The binder covers a patch of the iron-sulfur cluster assembly protein CyaY made up of the last helix, the loop that follows it, and the neighboring turn at the end of the first helix. This surface offers small nonpolar side chains to pack against and exposed backbone for hydrogen bonds.

Target sequence: MNDLEFMDRAENLLKAVETSCDRINDQTLADIDSQRVGSMVTLVFSNKSQIVINLQKPLHEIWLAAKSGGYHYKFDNKQWLDTKGQGEFFANLSRCASEQAGCPLVLNS

Starting antibody Fv: VH: QVQLVQSGAEVKKPGASVKVSCKAFGYTFTDAVIHWVRQAPGQGLEWVGWIIPEYGITRYAQKFQGRVTMTRDTSISTAYMELSRLRSDDTAVYYCARNTLSAFSRAFDYWGQGTMVTVSS VL: DIQMTQSPSSVSASVGDRVTIACQASQSVDTILNWYQQRPGKAPQLLIYKASTLHSGVPSRFSGSGSGTDFTLTINSLQPEDFATYYCQQSYGLPYTFGGGTKLEIK

The predicted pose of the binder on its target:
Amino acid sequence: MNDLEFMDRAENLLKAVETSCDRINDQTLADIDSQRVGSMVTLVFSNKSQIVINLQKPLHEIWLAAKSGGYHYKFDNKQWLDTKGQGEFFANLSRCASEQAGCPLVLNS
Amino acid sequence: QVQLVQSGAEVKKPGASVKVSCKAFGYTFTDAVIHWVRQAPGQGLEWVGWIIPEYGITRYAQKFQGRVTMTRDTSISTAYMELSRLRSDDTAVYYCARNTLSAFSRAFDYWGQGTMVTVSS
Amino acid sequence: DIQMTQSPSSVSASVGDRVTIACQASQSVDTILNWYQQRPGKAPQLLIYKASTLHSGVPSRFSGSGSGTDFTLTINSLQPEDFATYYCQQSYGLPYTFGGGTKLEIK
């Protein structure tokens, strides 16, 4: 995967995160404030905890920082997989967001 | 016609495990969260945990952590709750319940009929 | 954990009466408070969600009010089918918790 392909796929991931937050705010009481600065998205929850998602272009990785820890993802022809084998990006994001929101949430591509 | 249909009553000895099933009808199974709630005879309701069927993500009440496992099989629209190391105070009716789909609430809009689990020596 | 306290624990009333059931949370749950009815031998059924919104198919004689810590379920013009146990439940914070229940009996 070259830099242009990485940036295109990573941008699609960040847009999907923002779209998921808009849907959640329309359909639930979770109230997630998503903030975009360049290649970084920050989710702010009602309890003031955060999830930060940013790009690491030199590594072709997506990094997710949540209350539970930091996670790194690489694209595997079809989906973004944790570099330490802990599953798919949106599954892990949904788990972290659900914990920090105090209610079950689904974010997806 | 949303419906949740649970497996039948179980009688178990202390130390055993039980696995209760909950089959969903009338909606897309992966669109809604399944909660498990129990009720001891003559007692109130107690939340056990949830499963998000889309990803198999679970959250358990602390008192059940380490003894409960919630799973699902999306191919047959079925959620499962397994409780291990059973003791007499686990005797209860176990309900599955669906989280509302498009509510401004986090309410349980459809409930299974309940599964009585009796733990006796 | 957020403690949910219901009062009274039981009430006797006649058909046609107005009954009020109180629910108090140990800390604010905003309006994220639900009410369920459980008839003997049956699963609970959702009556009211978000403190005051009637669930589909629930008769208009049921109403809910409150926010923060203090909530009320009111049944106007009690009917024979309303004799059941009523539970409040917060889904604001984990773990989700229920009140102890209020048993409504025929006088």

Nothing here is assayed; all structures and effects on binding are computed predictions. Binder residues carry H: or L: for the heavy or light chain, numbered sequentially along each, and target residues have no prefix.

At the start, H:V33, H:W50 and H:I52 surround P104 in the target loop. H:Y55 and H:I57 lie against the last helix, while L:I32 and L:K50 meet L29.

The first variant, H:S102K/A103Y/S105P, changes CDR-H3, where H:S102 grazes Q27, H:A103 grazes Q27 and T28, and H:S105 grazes L29. Set against the start, its predicted binding is superior. H:Y103 forms a backbone-to-backbone hydrogen bond with Q27, while H:K102 and H:P105 only brush the target. Elsewhere, H:W50 gains S98 and H:R106 bonds to the A101 backbone. Proline may stiffen the loop in a useful shape, but no mutation can be credited alone. This becomes the working design.

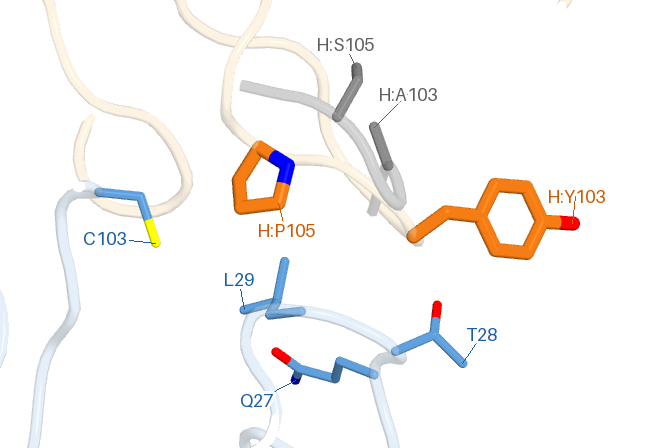
H:A103Y/S105P is shown near Q27, T28, L29 and C103, with old side chains gray, new ones orange and target residues blue. Here and below, any dashes link polar atoms that lie close in one sampled model; only those that persist from model to model count as bonds in the text.

L:Y92N replaces a CDR-L3 tyrosine that has no lasting contact with the target. Compared with the working design, the computed result is better. The asparagine makes no lasting contact either, so the contacts leave the gain unexplained. The mutation is kept.

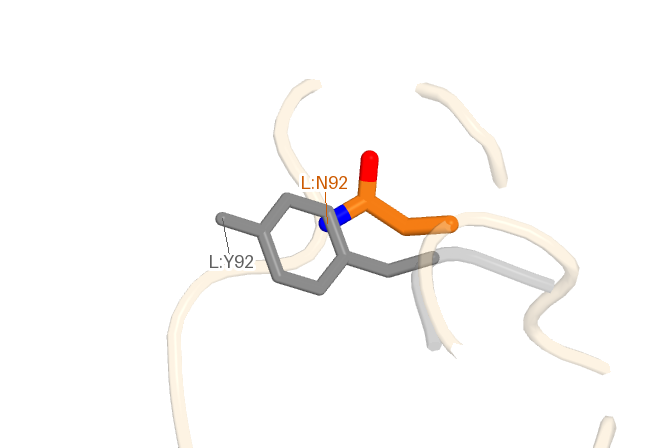
L:Y92N is shown, with no target residue close enough to draw.

L:P95T alters another CDR-L3 residue that stays clear of the target. Following this mutation, the binder is expected to hold about as tightly as before. The threonine also stays clear, but L:L94 gains S98 and E99 as H:W50 loses S98 and C103. Such shifts may cancel out, and the proline stays.

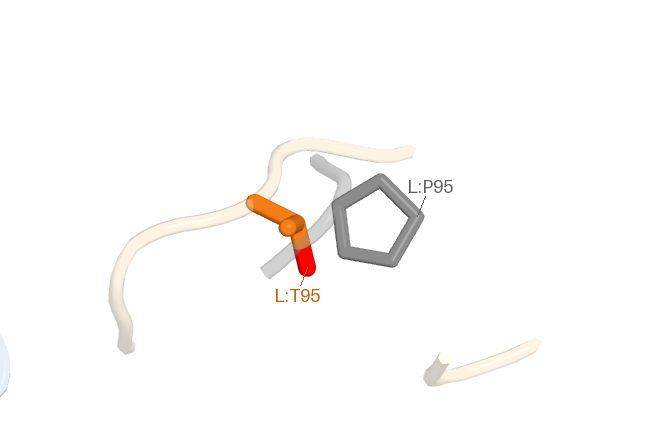
L:P95T is shown without target neighbors.

H:N99Q lengthens a CDR-H3 side chain that lacks a steady partner. The prediction is that it may render the binder less potent. The glutamine reaches P104, but H:E54 loses V106 and H:I57 loses A91, suggesting that the extra length nudges CDR-H2 out of place. It is dropped.

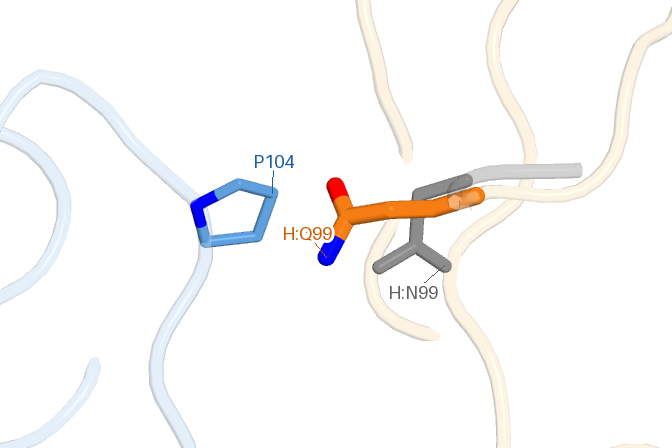
H:N99Q is shown beside P104.

L:S91N enlarges a serine that just brushes G102. Set against the working design, its modelled binding is far inferior. The asparagine finds no steady partner, H:W50 loses C103, H:E54 loses V106, and the bond from H:Y103 to Q27 disappears. The site may have room only for a small residue, and serine is retained.

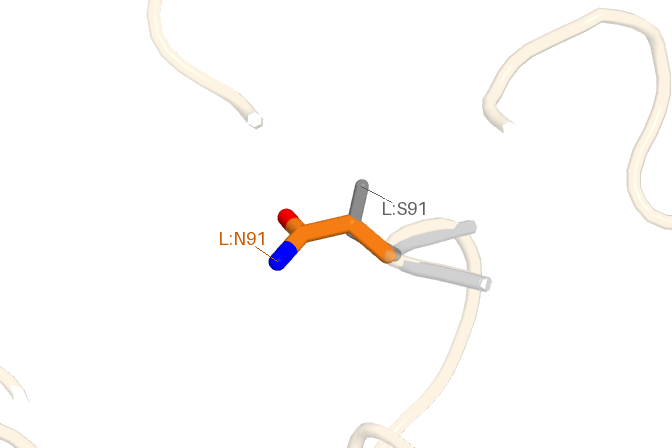
L:S91N is shown, with no target residue in drawing range.

H:Y55V/K102N/P105Y spans two loops. H:Y55 rests on F90, A91, S94 and V106 and bonds to the L107 backbone, H:K102 grazes Q27, and H:P105 now leans on T28. The computed comparison comes out far worse, and the binder can no longer be placed reliably. Valine lacks tyrosine's reach and hydroxyl, a plausible cause, although the other mutations may contribute. None is kept.

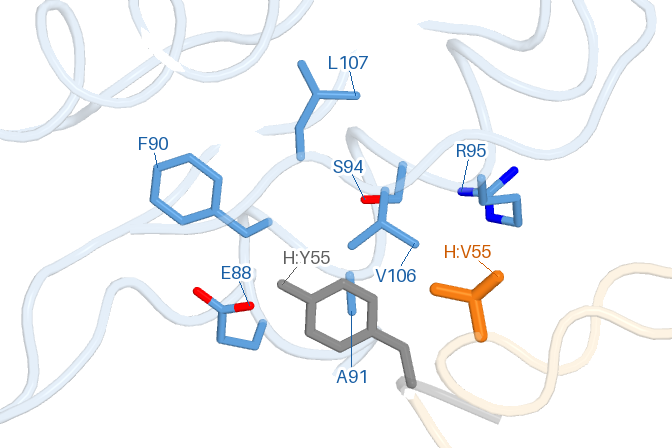
H:Y55V is shown with target residues including F90, A91, S94, V106 and L107.

H:Y103R replaces a tyrosine whose backbone, in the working design, bonds to those of Q27 and L29. Following the change, the binder is predicted to bind about as tightly. Arginine preserves the Q27 bond, which suggests that the main chain matters more here than the ring. Tyrosine stays.

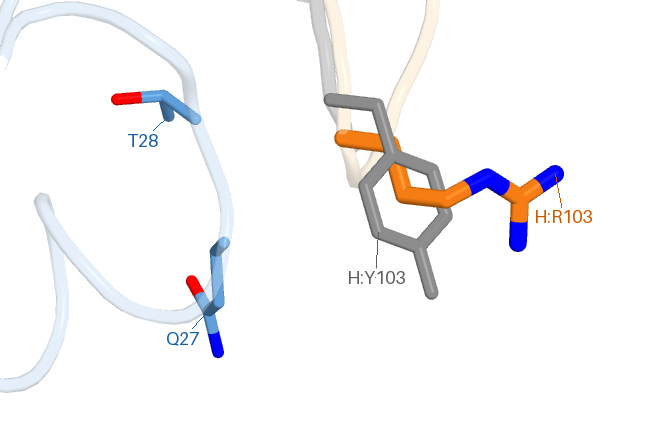
H:Y103R is shown beside Q27 and T28.

H:P105W puts a bulky aromatic in place of the proline lying against T28. By prediction, it may make the binder weaker. Tryptophan spreads over T28, A30 and C103, but H:Y103 loses its Q27 bond, H:W50 loses S98 and H:I57 loses A91. The added bulk seems to buy local contact at the expense of overall fit, and the variant is set aside.

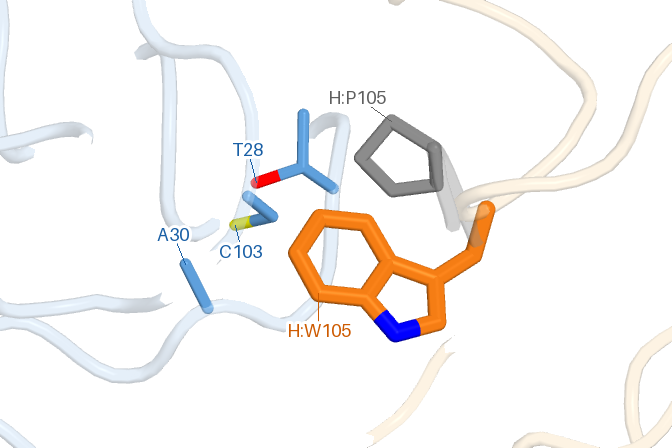
H:P105W is shown with T28, A30 and C103.

H:I52Y enlarges one of the residues cupping P104. Measured against the working design only in computation, its binding is far inferior. No dependable arrangement of the complex emerges, perhaps because the ring overfills the space around the target proline. Isoleucine is retained.

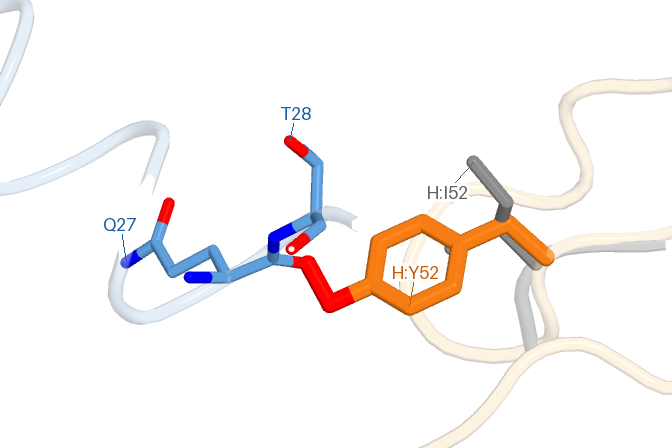
H:I52Y is shown with Q27 and T28.

H:T100A trims a CDR-H3 residue with no regular target contact. The computed result is about equivalent. Alanine likewise has no partner. H:W50 trades S98 for G102, and the H:E54 contact with V106 and the H:Y103 bond to Q27 lapse, so these losses need not be costly in themselves. The working design is unchanged.

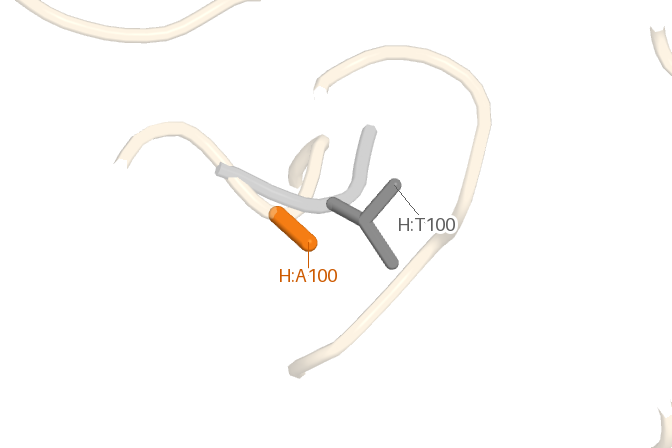
H:T100A is shown without target neighbors.

H:Y103H changes the ring on the residue whose backbone pairs with Q27 and L29. After this mutation, binding is expected to be about as tight. Histidine keeps both bonds, again pointing to a main-chain role. It is not adopted.

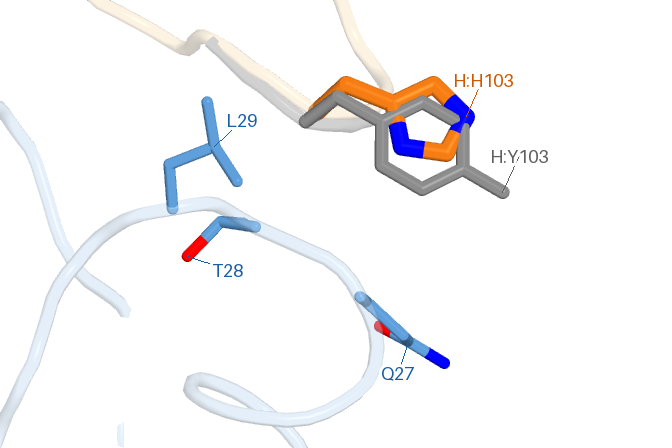
H:Y103H is shown with Q27, T28 and L29.

L:I32N alters a CDR-L1 isoleucine that met L29 at the start but has no steady contact in the working design. Modelling indicates that it may render the binder more potent. Asparagine adds no contact to explain this, though a polar group may better suit a site left open to water. The mutation joins the working design.

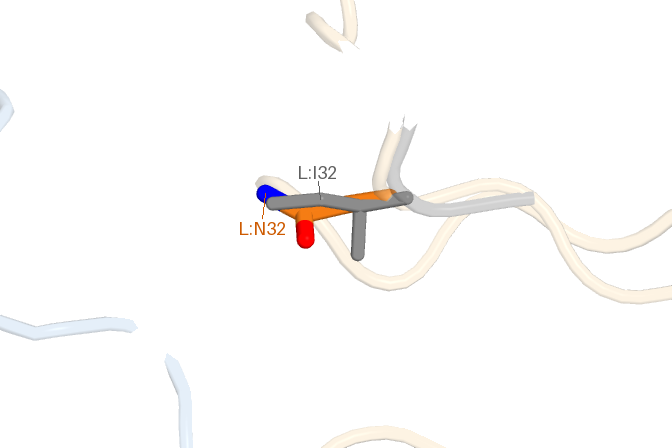
L:I32N is shown, with no target residue near enough to draw.

H:P53V replaces a CDR-H2 proline that does not engage the target. Set beside the working design, its predicted binding is essentially indistinguishable. Valine does not engage it either, and V106 passes from H:E54 to H:Y55, apparently a minor adjustment. Proline stays.

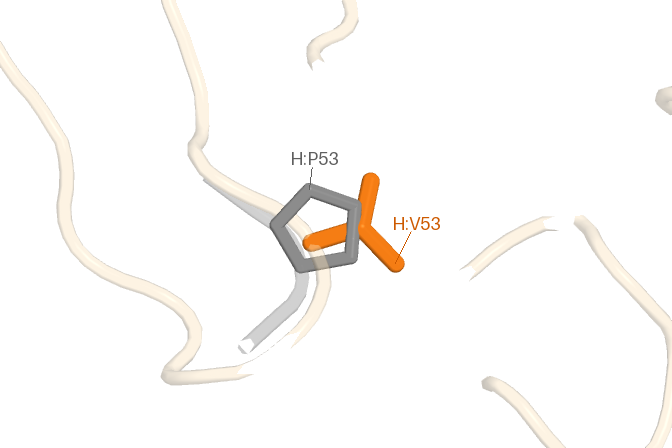
H:P53V is shown without nearby target residues.

H:Y55M/P105W/R106S alters contacts with both helix and loop. H:Y55 covers F90, A91 and S94 and bonds to L107, H:P105 now rests on C103, and H:R106 touches C103 while bonding to the backbone of A101 and G102. The computed outcome is far worse, with no trustworthy binding geometry. Lost hydrogen bonds and added bulk could both contribute, but their shares cannot be separated. The variant is discarded.

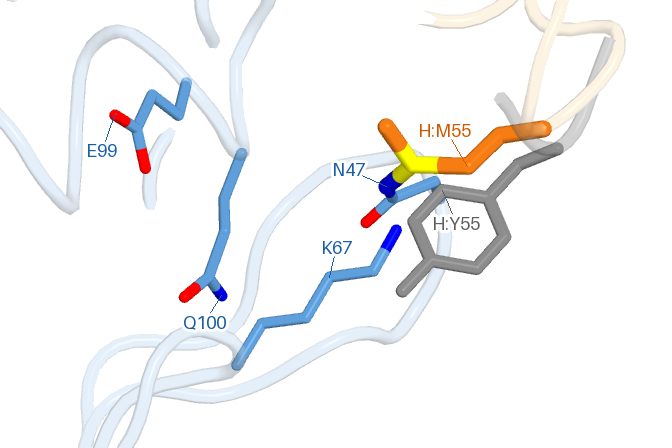
H:Y55M is shown with N47, K67, E99 and Q100.

H:W50Q removes the indole lying across S98, C103 and P104. Following this mutation, the binder is predicted to bind far less tightly. Its position on the target becomes uncertain, probably because a flexible amide cannot replace a broad, largely nonpolar face. Tryptophan is retained.

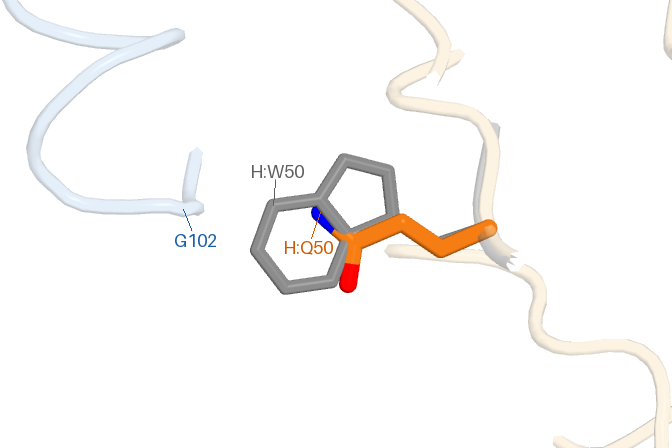
H:W50Q is shown beside G102.

H:N99E/Y103P/P105A changes residues that respectively graze P104, bond to the L29 backbone and rest on C103. The prediction is that it may leave the binder less potent. Glutamate still only grazes P104, proline touches Q27 without the L29 bond, and alanine has no steady partner. H:F104 gains a backbone bond to Q27, but L:Y96 loses its bond to G102. Proline has no amide hydrogen and may reshape the loop, though its effect is not isolated. These mutations are dropped.

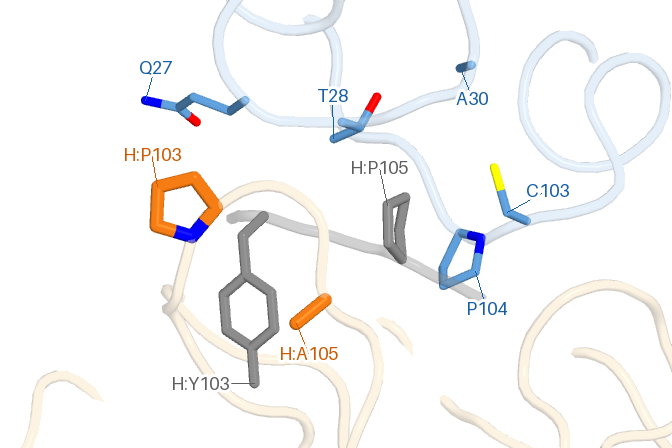
H:Y103P/P105A is shown with Q27, T28, A30, C103 and P104.

The best design overall combines H:S102K/A103Y/S105P with L:I32N/Y92N. It is predicted to bind far better than the start, with moderate confidence in the modelled interface.

Final sequence: VH: QVQLVQSGAEVKKPGASVKVSCKAFGYTFTDAVIHWVRQAPGQGLEWVGWIIPEYGITRYAQKFQGRVTMTRDTSISTAYMELSRLRSDDTAVYYCARNTLKYFPRAFDYWGQGTMVTVSS VL: DIQMTQSPSSVSASVGDRVTIACQASQSVDTNLNWYQQRPGKAPQLLIYKASTLHSGVPSRFSGSGSGTDFTLTINSLQPEDFATYYCQQSNGLPYTFGGGTKLEIK

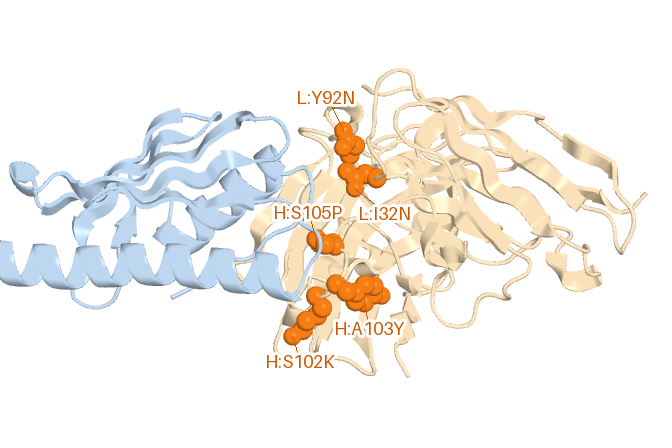
The whole final complex is shown with the target pale blue, the binder pale orange and the side chains that differ from the start as orange spheres.

The predictions favor a binder that cups P104 in a close-fitting nonpolar pocket of H:V33, H:W50, H:I52 and H:L101, with a broad aromatic at H:50 and a compact aliphatic at H:52. Along the helix they favor H:I57 and a tyrosine at H:55 that reaches the L107 backbone, although that tyrosine is only ever changed alongside other residues. The exposed backbone of A101 and G102 suits hydrogen-bonding side chains such as H:R106 and L:Y96.

In CDR-H3, the favored arrangement has proline at H:105 and a backbone at H:103 that can pair with Q27 or L29, whether it carries tyrosine, histidine or arginine. Asparagine is preferred at L:32 and L:92 despite making no steady contact. The changes to avoid are loss of the ring at H:50 and extra bulk at H:52, H:99, H:105 or L:91, even where the larger residue touches more of the target.